Reshaping a nanobody against a nucleotidyltransferase domain

The target was a polymerase beta nucleotidyltransferase domain-containing protein from Burkholderiales: MSQPKDFGLSQRALDALRALFATCGPVRRAIVYGSRAKGNFREGSDIDIALDAPDLPFDALLRLSTQIDDLMLPWQVDLAVVSQIDNPDLLAHIDRVGKVLWKRPAAENSDHAR

The starting binder was a nanobody, numbered sequentially here rather than by an antibody scheme: QVQLVESGGGLVQAGGSLRLSCAASGRSLSDYVLAWFRQAPGKEREFVAAVDIDGDTYYADSVKGRFTISRDNAKNTVFLQMNSLKPEDTAVYYCAAFRYKPGNGPRVTPDYWGQGTQVTVSS

The predicted pose of the binder on its target:
Amino acid sequence: MSQPKDFGLSQRALDALRALFATCGPVRRAIVYGSRAKGNFREGSDIDIALDAPDLPFDALLRLSTQIDDLMLPWQVDLAVVSQIDNPDLLAHIDRVGKVLWKRPAAENSDHAR
Amino acid sequence: QVQLVESGGGLVQAGGSLRLSCAASGRSLSDYVLAWFRQAPGKEREFVAAVDIDGDTYYADSVKGRFTISRDNAKNTVFLQMNSLKPEDTAVYYCAAFRYKPGNGPRVTPDYWGQGTQVTVSS
């Protein structure tokens, strides 16, 4: 996918979410799935986001969730971590319909920090 | 309607102990991740501890070894035992309940927050 879609969100909401993900170093991608990715959502539908973040500590995940809640968005944002999903039907769904909301820039193809 | 009510806060001297309780009403939270956060004046709210639905516990580095989180699902209550308190532990402490959806792994979306209880640790 060469360009993220708006998923039924305002540009302000998209920018705010992307800014938060950018500040959370272990997050490599944020992937929208569910109805917002398929385009069949209703007004007020939750936004389901799967994080490609295998090194994200649990406390950092909880802190990220509270930072998103503090944005006071009119919709509920549900976060899941891809590496912790054990439901194969959900993983297949994310692979099939998932759309990247944000990806950490690839300008550092040589791994610089560990 | 779901309500989380914290109690057990107060004033304590450095080195002392407090036990916070957070009782939930309106629904069972046995399927939720239960957590404590705190906020000191002029600071962002920060994570303290969590207990997931399987009973596994997680702690911020600043409280490891001093604080213990536990839950009693029959009483719909989460606790925070705080030992060896320091002045930097001074904050308003909030309990929170985060949704968990079986089969999809842990999903940590905050559904409920308490109103907070003040903990003040004097030197």
């Amino acid at each position: 996918m060469s360009q993220p879609k708006d998923f039924g969100l305002s540009q302000r909401a998209l920018d705010a979410l992307r800014a938060l993900f950018a500040t959370c170093g272990p997050v490599r991608r944020a992937i929208v799935y569910g109805s917002r990715a398929k385009g069949n959502f209703r007004e007020g539908s939750d936004i389901d986001i799967a994080l490609d973040a295998p090194d994200l500590p649990f406390d950092a995940l909880l802190r990220l969730s509270t930072q998103i809640d503090d944005l006071m968005l009119p919709w509920q944002v549900d976060l899941a971590v891809v590496s912790q999903i054990d439901n194969p039907d959900l993983l297949a769904h994310i692979d099939r319909v998932g759309k990247v909301l944000w990806k950490r820039p690839a300008a550092e193809n040589s791994d610089h920090a560990r | 309607q779901v309500q989380l009510v914290e109690s057990g806060g107060g004033l304590v001297q450095a080195g002392g102990s407090l036990r916070l309780s957070c009782a939930a009403s309106g629904r069972s939270l046995s399927d939720y991740v239960l957590a404590w956060f705190r906020q000191a004046p002029g600071k962002e709210r920060e994570f303290v501890a969590a207990v997931d639905i399987d009973g596994d516990t997680y702690y911020a580095d600043s409280v490891k070894g001093r604080f213990t989180i536990s839950r009693d699902n029959a009483k719909n209550t989460v606790f925070l035992q705080m030992n060896s308190l320091k002045p930097e532990d001074t904050a308003v402490y909030y309990c929170a309940a985060f949704r968990y959806k079986p089969g999809n792994g842990p999903r940590v979306t905050p559904d409920y927050w308490g109103q907070g209880t003040q903990v003040t640790v004097s030197s």

The target's site combined a helical face (Phe58, Leu62, Ser65, Thr66, Asp69, Asp70), strands carrying Asp48 and Asp78 through Val81, and a stretch from Gln84 to Leu90. The nanobody's framework lay against the helix, while its long CDR3 loop reached all three regions. Every structure and binding outcome here was computed, not measured.

Applied to the starting binder, N104Q/P106A was predicted to be highly beneficial for binding. Binder Asn104 had hydrogen-bonded to target Asn87 and packed against Leu90, whereas glutamine only grazed the surface. Alanine kept the proline's contact with target Gln84. Elsewhere, binder Tyr100 reached target Phe58, and Gly103 formed a backbone hydrogen bond with target Asp86. The loop may have settled more comfortably, though neither mutation was tested alone. This became the parent sequence.

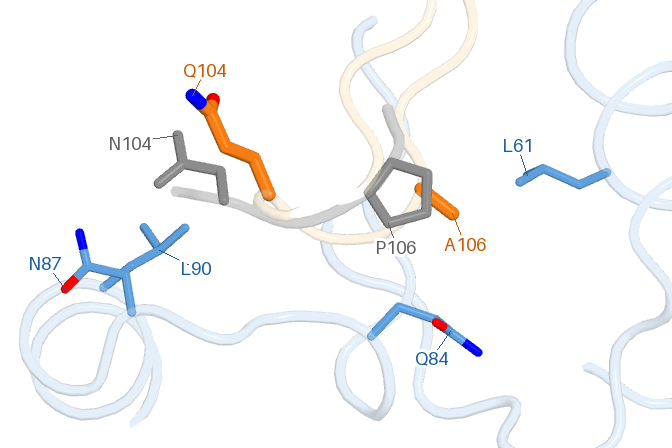
N104Q/P106A near target Gln84, Asn87 and Leu90, with old side chains gray, new ones orange and target residues blue. These views use one predicted model apiece and draw its polar contacts as dashes; some don't hold up in repeat predictions, and the text doesn't count them.

In the R99L/T109K variant, predicted recognition of the target was poorer than in the parent sequence. Leucine lost binder Arg99's light touch on target Gln76. Lys109 kept the threonine's packing there and added salt bridges to target Asp46 and Asp78, but binder Gly103 lost its bond to Asp86. The new charge pairs evidently did not compensate.

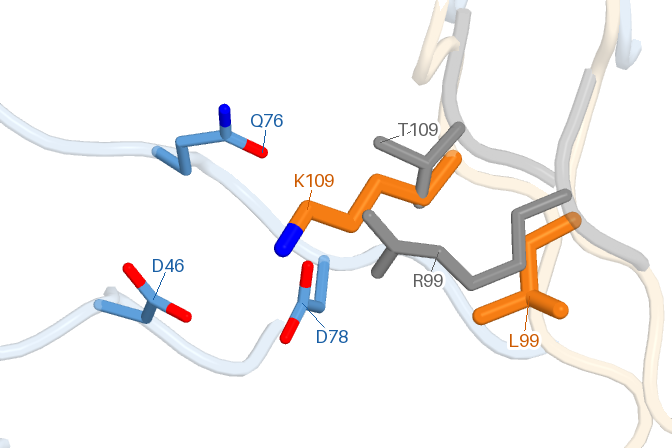
R99L/T109K with target Asp46, Gln76 and Asp78.

Y58P/G103T was a probable impairment. Binder Tyr58, in CDR2, had packed against target Phe58, which proline scarcely reached. Thr103 preserved the backbone bond to target Asp86, leaving the lost aromatic packing as the visible cost.

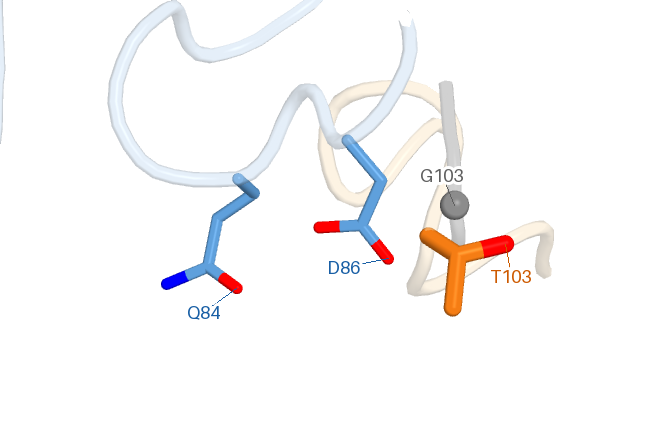
G103T with target Gln84 and Asp86.

Variant G103L/G105Q showed a large loss in predicted affinity. The two binder glycines had made backbone hydrogen bonds, Gly103 to target Asp86 and Gly105 to target Val81 and Gln84. Neither replacement kept them. Glycine allows tight turns and close approaches, which these larger residues may have hindered.

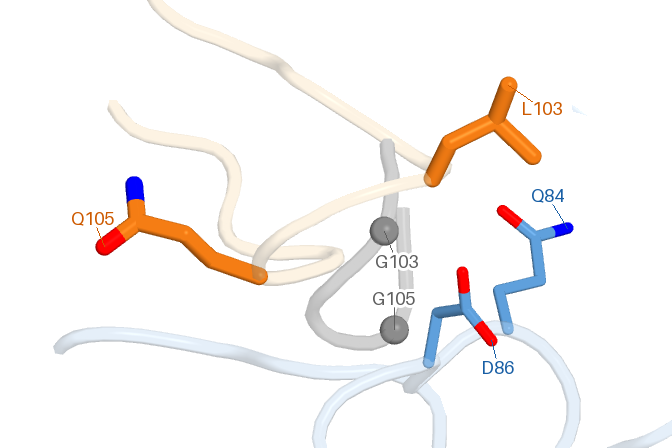
G103L/G105Q with target Gln84 and Asp86, the old binder overlaid on the new pose.

Y100I/G103I was predicted to be very detrimental to binding. Ile100 still packed against target Phe58, as the tyrosine had, but Ile103 lost the bond to target Asp86. Binder Gly105 also lost its backbone bonds and Ala106 its packing, suggesting a disturbance along the loop.

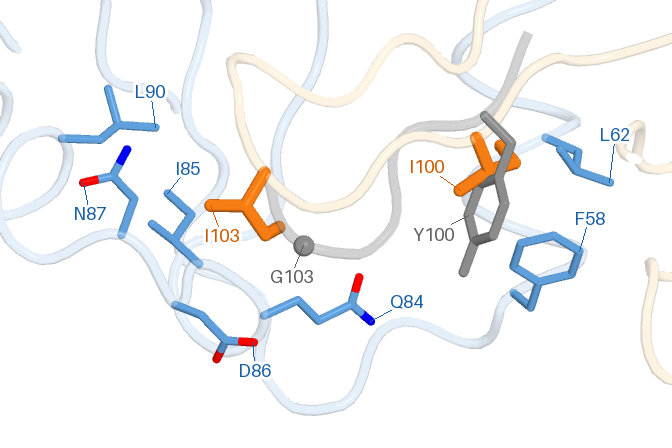
Y100I/G103I with target Phe58, Leu62 and Gln84 through Asn87.

With R107L/P110V, modelled recognition was about equal to the parent's. Binder Arg107 had formed a salt bridge with target Asp78 and a hydrogen bond with Tyr33. Leucine instead packed against target Leu61 and Leu62 and made a backbone bond to Leu79, apparently a fair trade. Val110 retained the proline's contact with target Asp69. The parent sequence stayed.

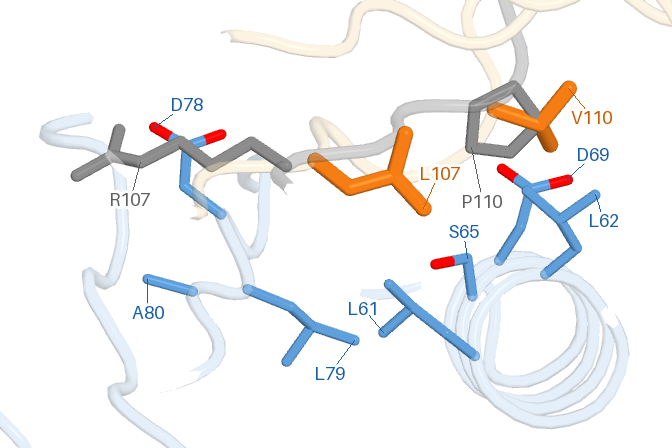
R107L/P110V with target Leu61, Leu62, Asp69, Asp78 and Leu79.

Y58K/G103N was a probable severe impairment. Lysine gave up the tyrosine's packing on target Phe58 and only brushed Asp59. Asn103 kept the backbone bond to target Asp86, although it may have strained the turn in ways the contacts did not reveal.

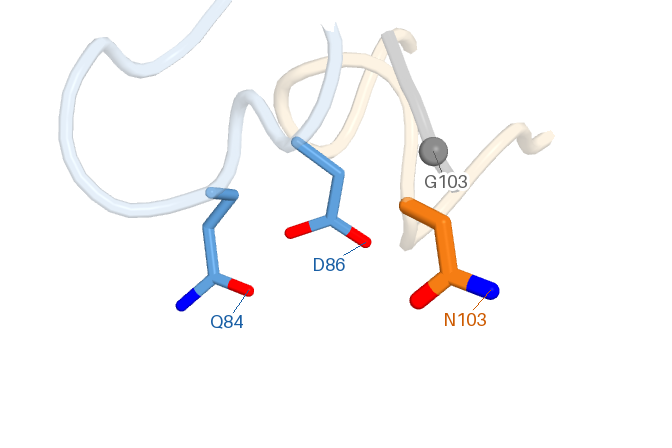
G103N with target Gln84 and Asp86.

Variant Y59H/R99Y lost predicted affinity. Binder position 59 made no lasting contact before or after, and Tyr99 dropped the arginine's faint contact with target Gln76. Bonds from binder Gly105 to target Gln84 and from Arg107 to target Tyr33 also disappeared, so the effect may have been indirect.

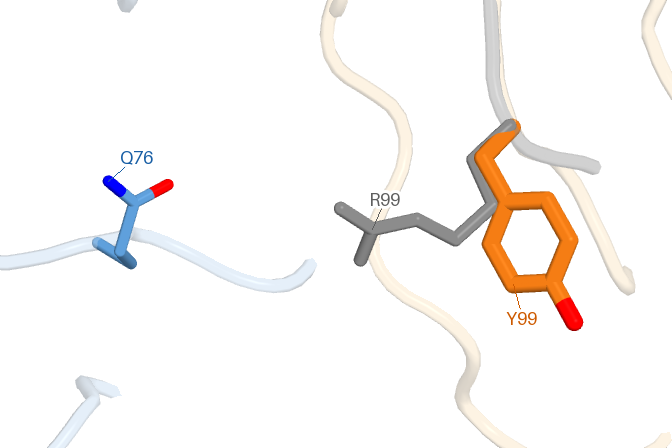
R99Y with target Gln76.

V33D/Y100H was predicted to harm binding badly. Binder Val33, in CDR1, had touched target Phe58 and Leu62; aspartate kept only Phe58. His100 lost the tyrosine's contact with that same ring. Polar replacements plausibly suited this hydrophobic patch poorly, despite a new salt bridge from binder Lys101 to target Asp78.

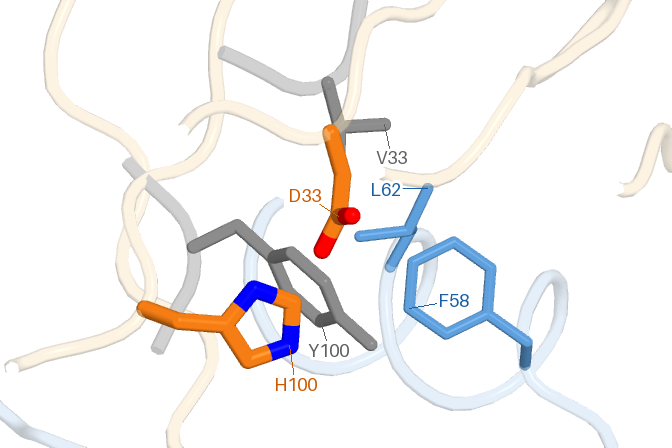
V33D/Y100H with target Phe58 and Leu62.

In the T109G/D111P variant, predicted recognition improved. Gly109 exchanged the threonine's packing on target Gln76 for a backbone hydrogen bond to Ser65. Binder Asp111 had made no stable contact, but proline packed against target Thr66 and Asp69, and binder Phe98 gained contacts with Ser65 and Thr66. A closer fit to the helix, with less negative charge near its aspartates, may have outweighed the backbone bonds lost at binder positions 103 and 105. Both mutations joined the parent sequence.

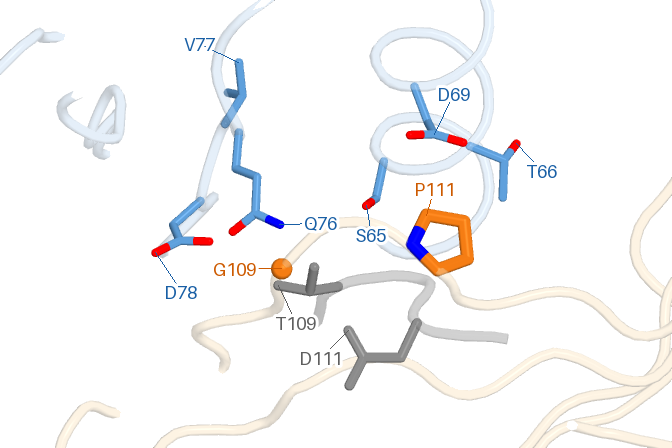
T109G/D111P with target Ser65, Thr66, Asp69 and Gln76.

F98I/G109D was a probable major setback. Binder Phe98 had spanned target Leu62, Ser65 and Thr66, while isoleucine reached only Leu62. Asp109 lost the bond to target Ser65 and sat close to target Asp78. Thinner packing and charge repulsion could both have contributed.

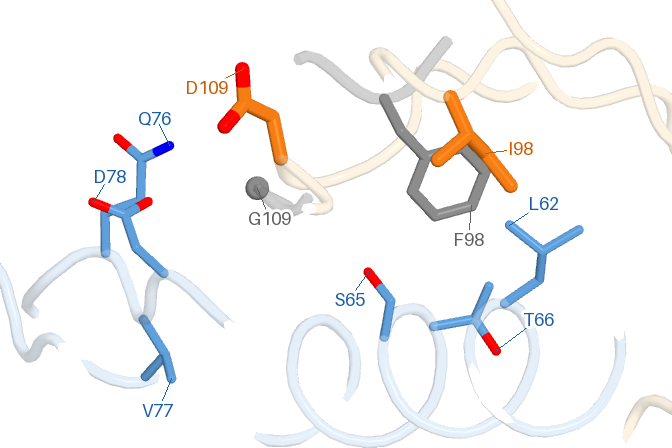
F98I/G109D with target Leu62, Ser65, Thr66 and Asp78.

Variant Y58V/R107W gave a drop in computed affinity. Valine still touched target Phe58, though with a smaller side chain than tyrosine. Trp107 traded the arginine's salt bridges with target Asp48 and Asp78 for packing on Phe58, Leu61 and Leu62, while binder Phe37 and Phe98 lost contact with target Thr66. Since leucine had been tolerated at 107, lost charge alone seemed an incomplete explanation.

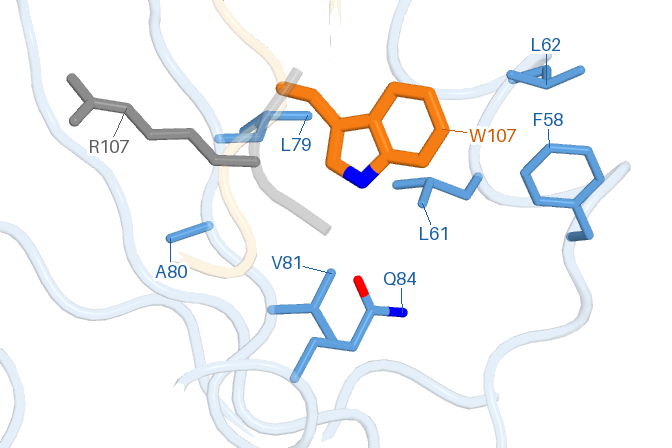
R107W with target Phe58, Leu61, Leu62 and Leu79.

G103M/P111G was predicted to be strongly detrimental to binding. Met103, like the glycine in this parent, made only glancing contact. Gly111 replaced the proline's packing on target Thr66 and Asp69 with a backbone bond to Asp69, and binder Phe98 and Pro110 each lost some contact with the helix. The proline may have been bracing this segment.

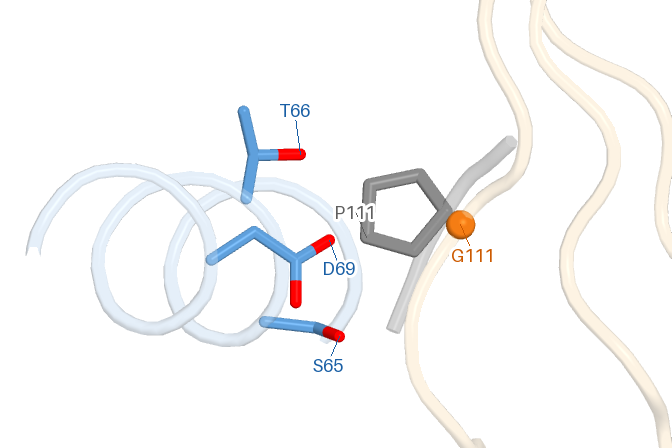
P111G with target Ser65, Thr66 and Asp69.

With G105T/R107K, predicted recognition roughly matched the parent's. Thr105 packed against target Leu90, where glycine had only skimmed Gln84 and Ile85. Lysine preserved the arginine's salt bridges to target Asp48 and Asp78 but not its contact with Ala80. Neither mutation was carried forward.

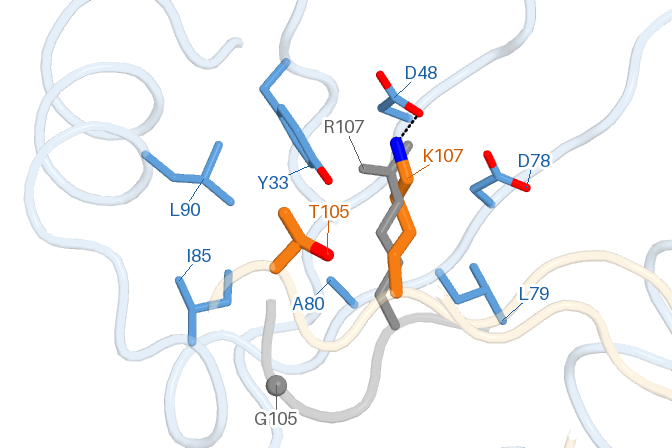
G105T/R107K with target Asp48, Asp78, Ala80 and Leu90.

G105F/P111V was a probable impairment. Phe105 added packing on target Gln84, but Val111 kept only Asp69 of the proline's contacts. Binder Gly109 lost its bond to target Ser65 and Pro110 its contact with Asp69, again suggesting a looser hold on the helix.

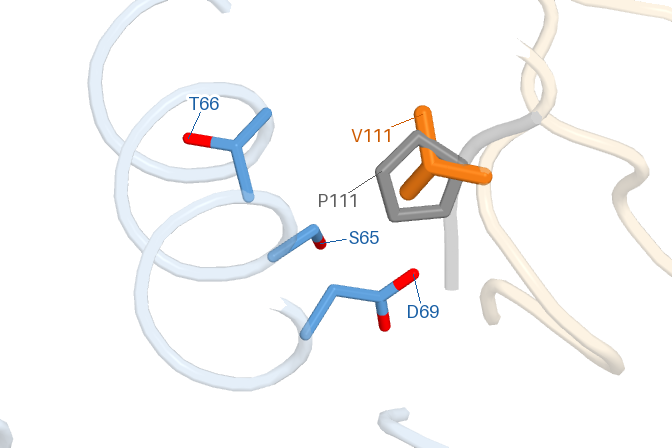
P111V with target Ser65, Thr66 and Asp69.

Variant Y58W/R107K gained predicted affinity. Tryptophan took over the tyrosine's packing on target Phe58, and lysine kept the arginine's salt bridges and its contact with target Ala80. Binder Gly103 and Gly105 regained backbone bonds to target Asp86 and Gln84. The broader ring may have helped, since R107K had earlier been part of a neutral pair, but neither mutation was isolated. Both were kept.

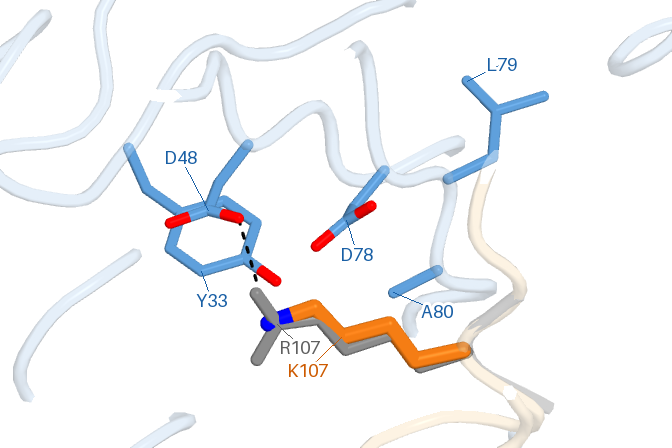
R107K with target Asp48, Asp78 and Ala80.

That variant was the best overall, carrying Y58W/N104Q/P106A/R107K/T109G/D111P. It had a confidently modelled interface and was predicted to bind far better than the starting nanobody: QVQLVESGGGLVQAGGSLRLSCAASGRSLSDYVLAWFRQAPGKEREFVAAVDIDGDTWYADSVKGRFTISRDNAKNTVFLQMNSLKPEDTAVYYCAAFRYKPGQGAKVGPPYWGQGTQVTVSS

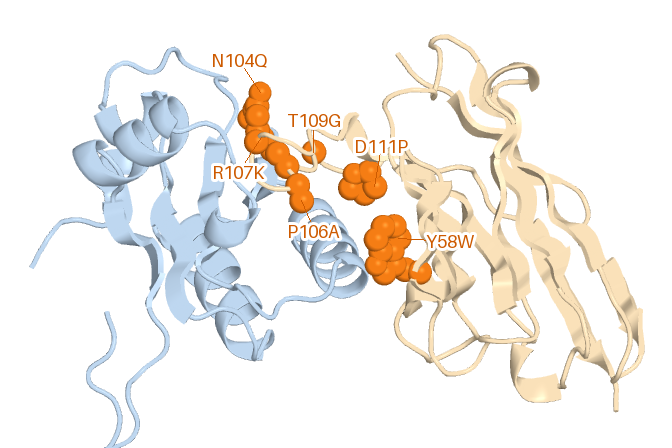
The final complex, with the target pale blue, the binder pale orange and side chains that differ from the start shown as orange spheres.

The predictions favored covering target Phe58 and Leu62 with hydrophobic and aromatic side chains: binder Val33, Trp58, Phe98 and Tyr100. Along the helix, they favored glycine at binder position 109 and proline at 111, supported by framework Phe37, Phe47 and Trp113. Positive binder residues met the target's aspartates, with Arg45 at Asp70, Arg99 at Asp78, and lysine or arginine at 107 between Asp48 and Asp78, although leucine was tolerated there. Near target Gln84 and Asp86, the preferred loop had Gly103, Gln104, a small residue at 105 and Ala106.

With the caveat that mutations always came in pairs, the predictions argued against polar substitutions at the hydrophobic patch, losing the aromatic ring at binder position 58, an acid facing target Asp78, and replacing binder Arg99 or Pro111. Most consistently, every variant that replaced binder Gly103 was predicted to bind worse.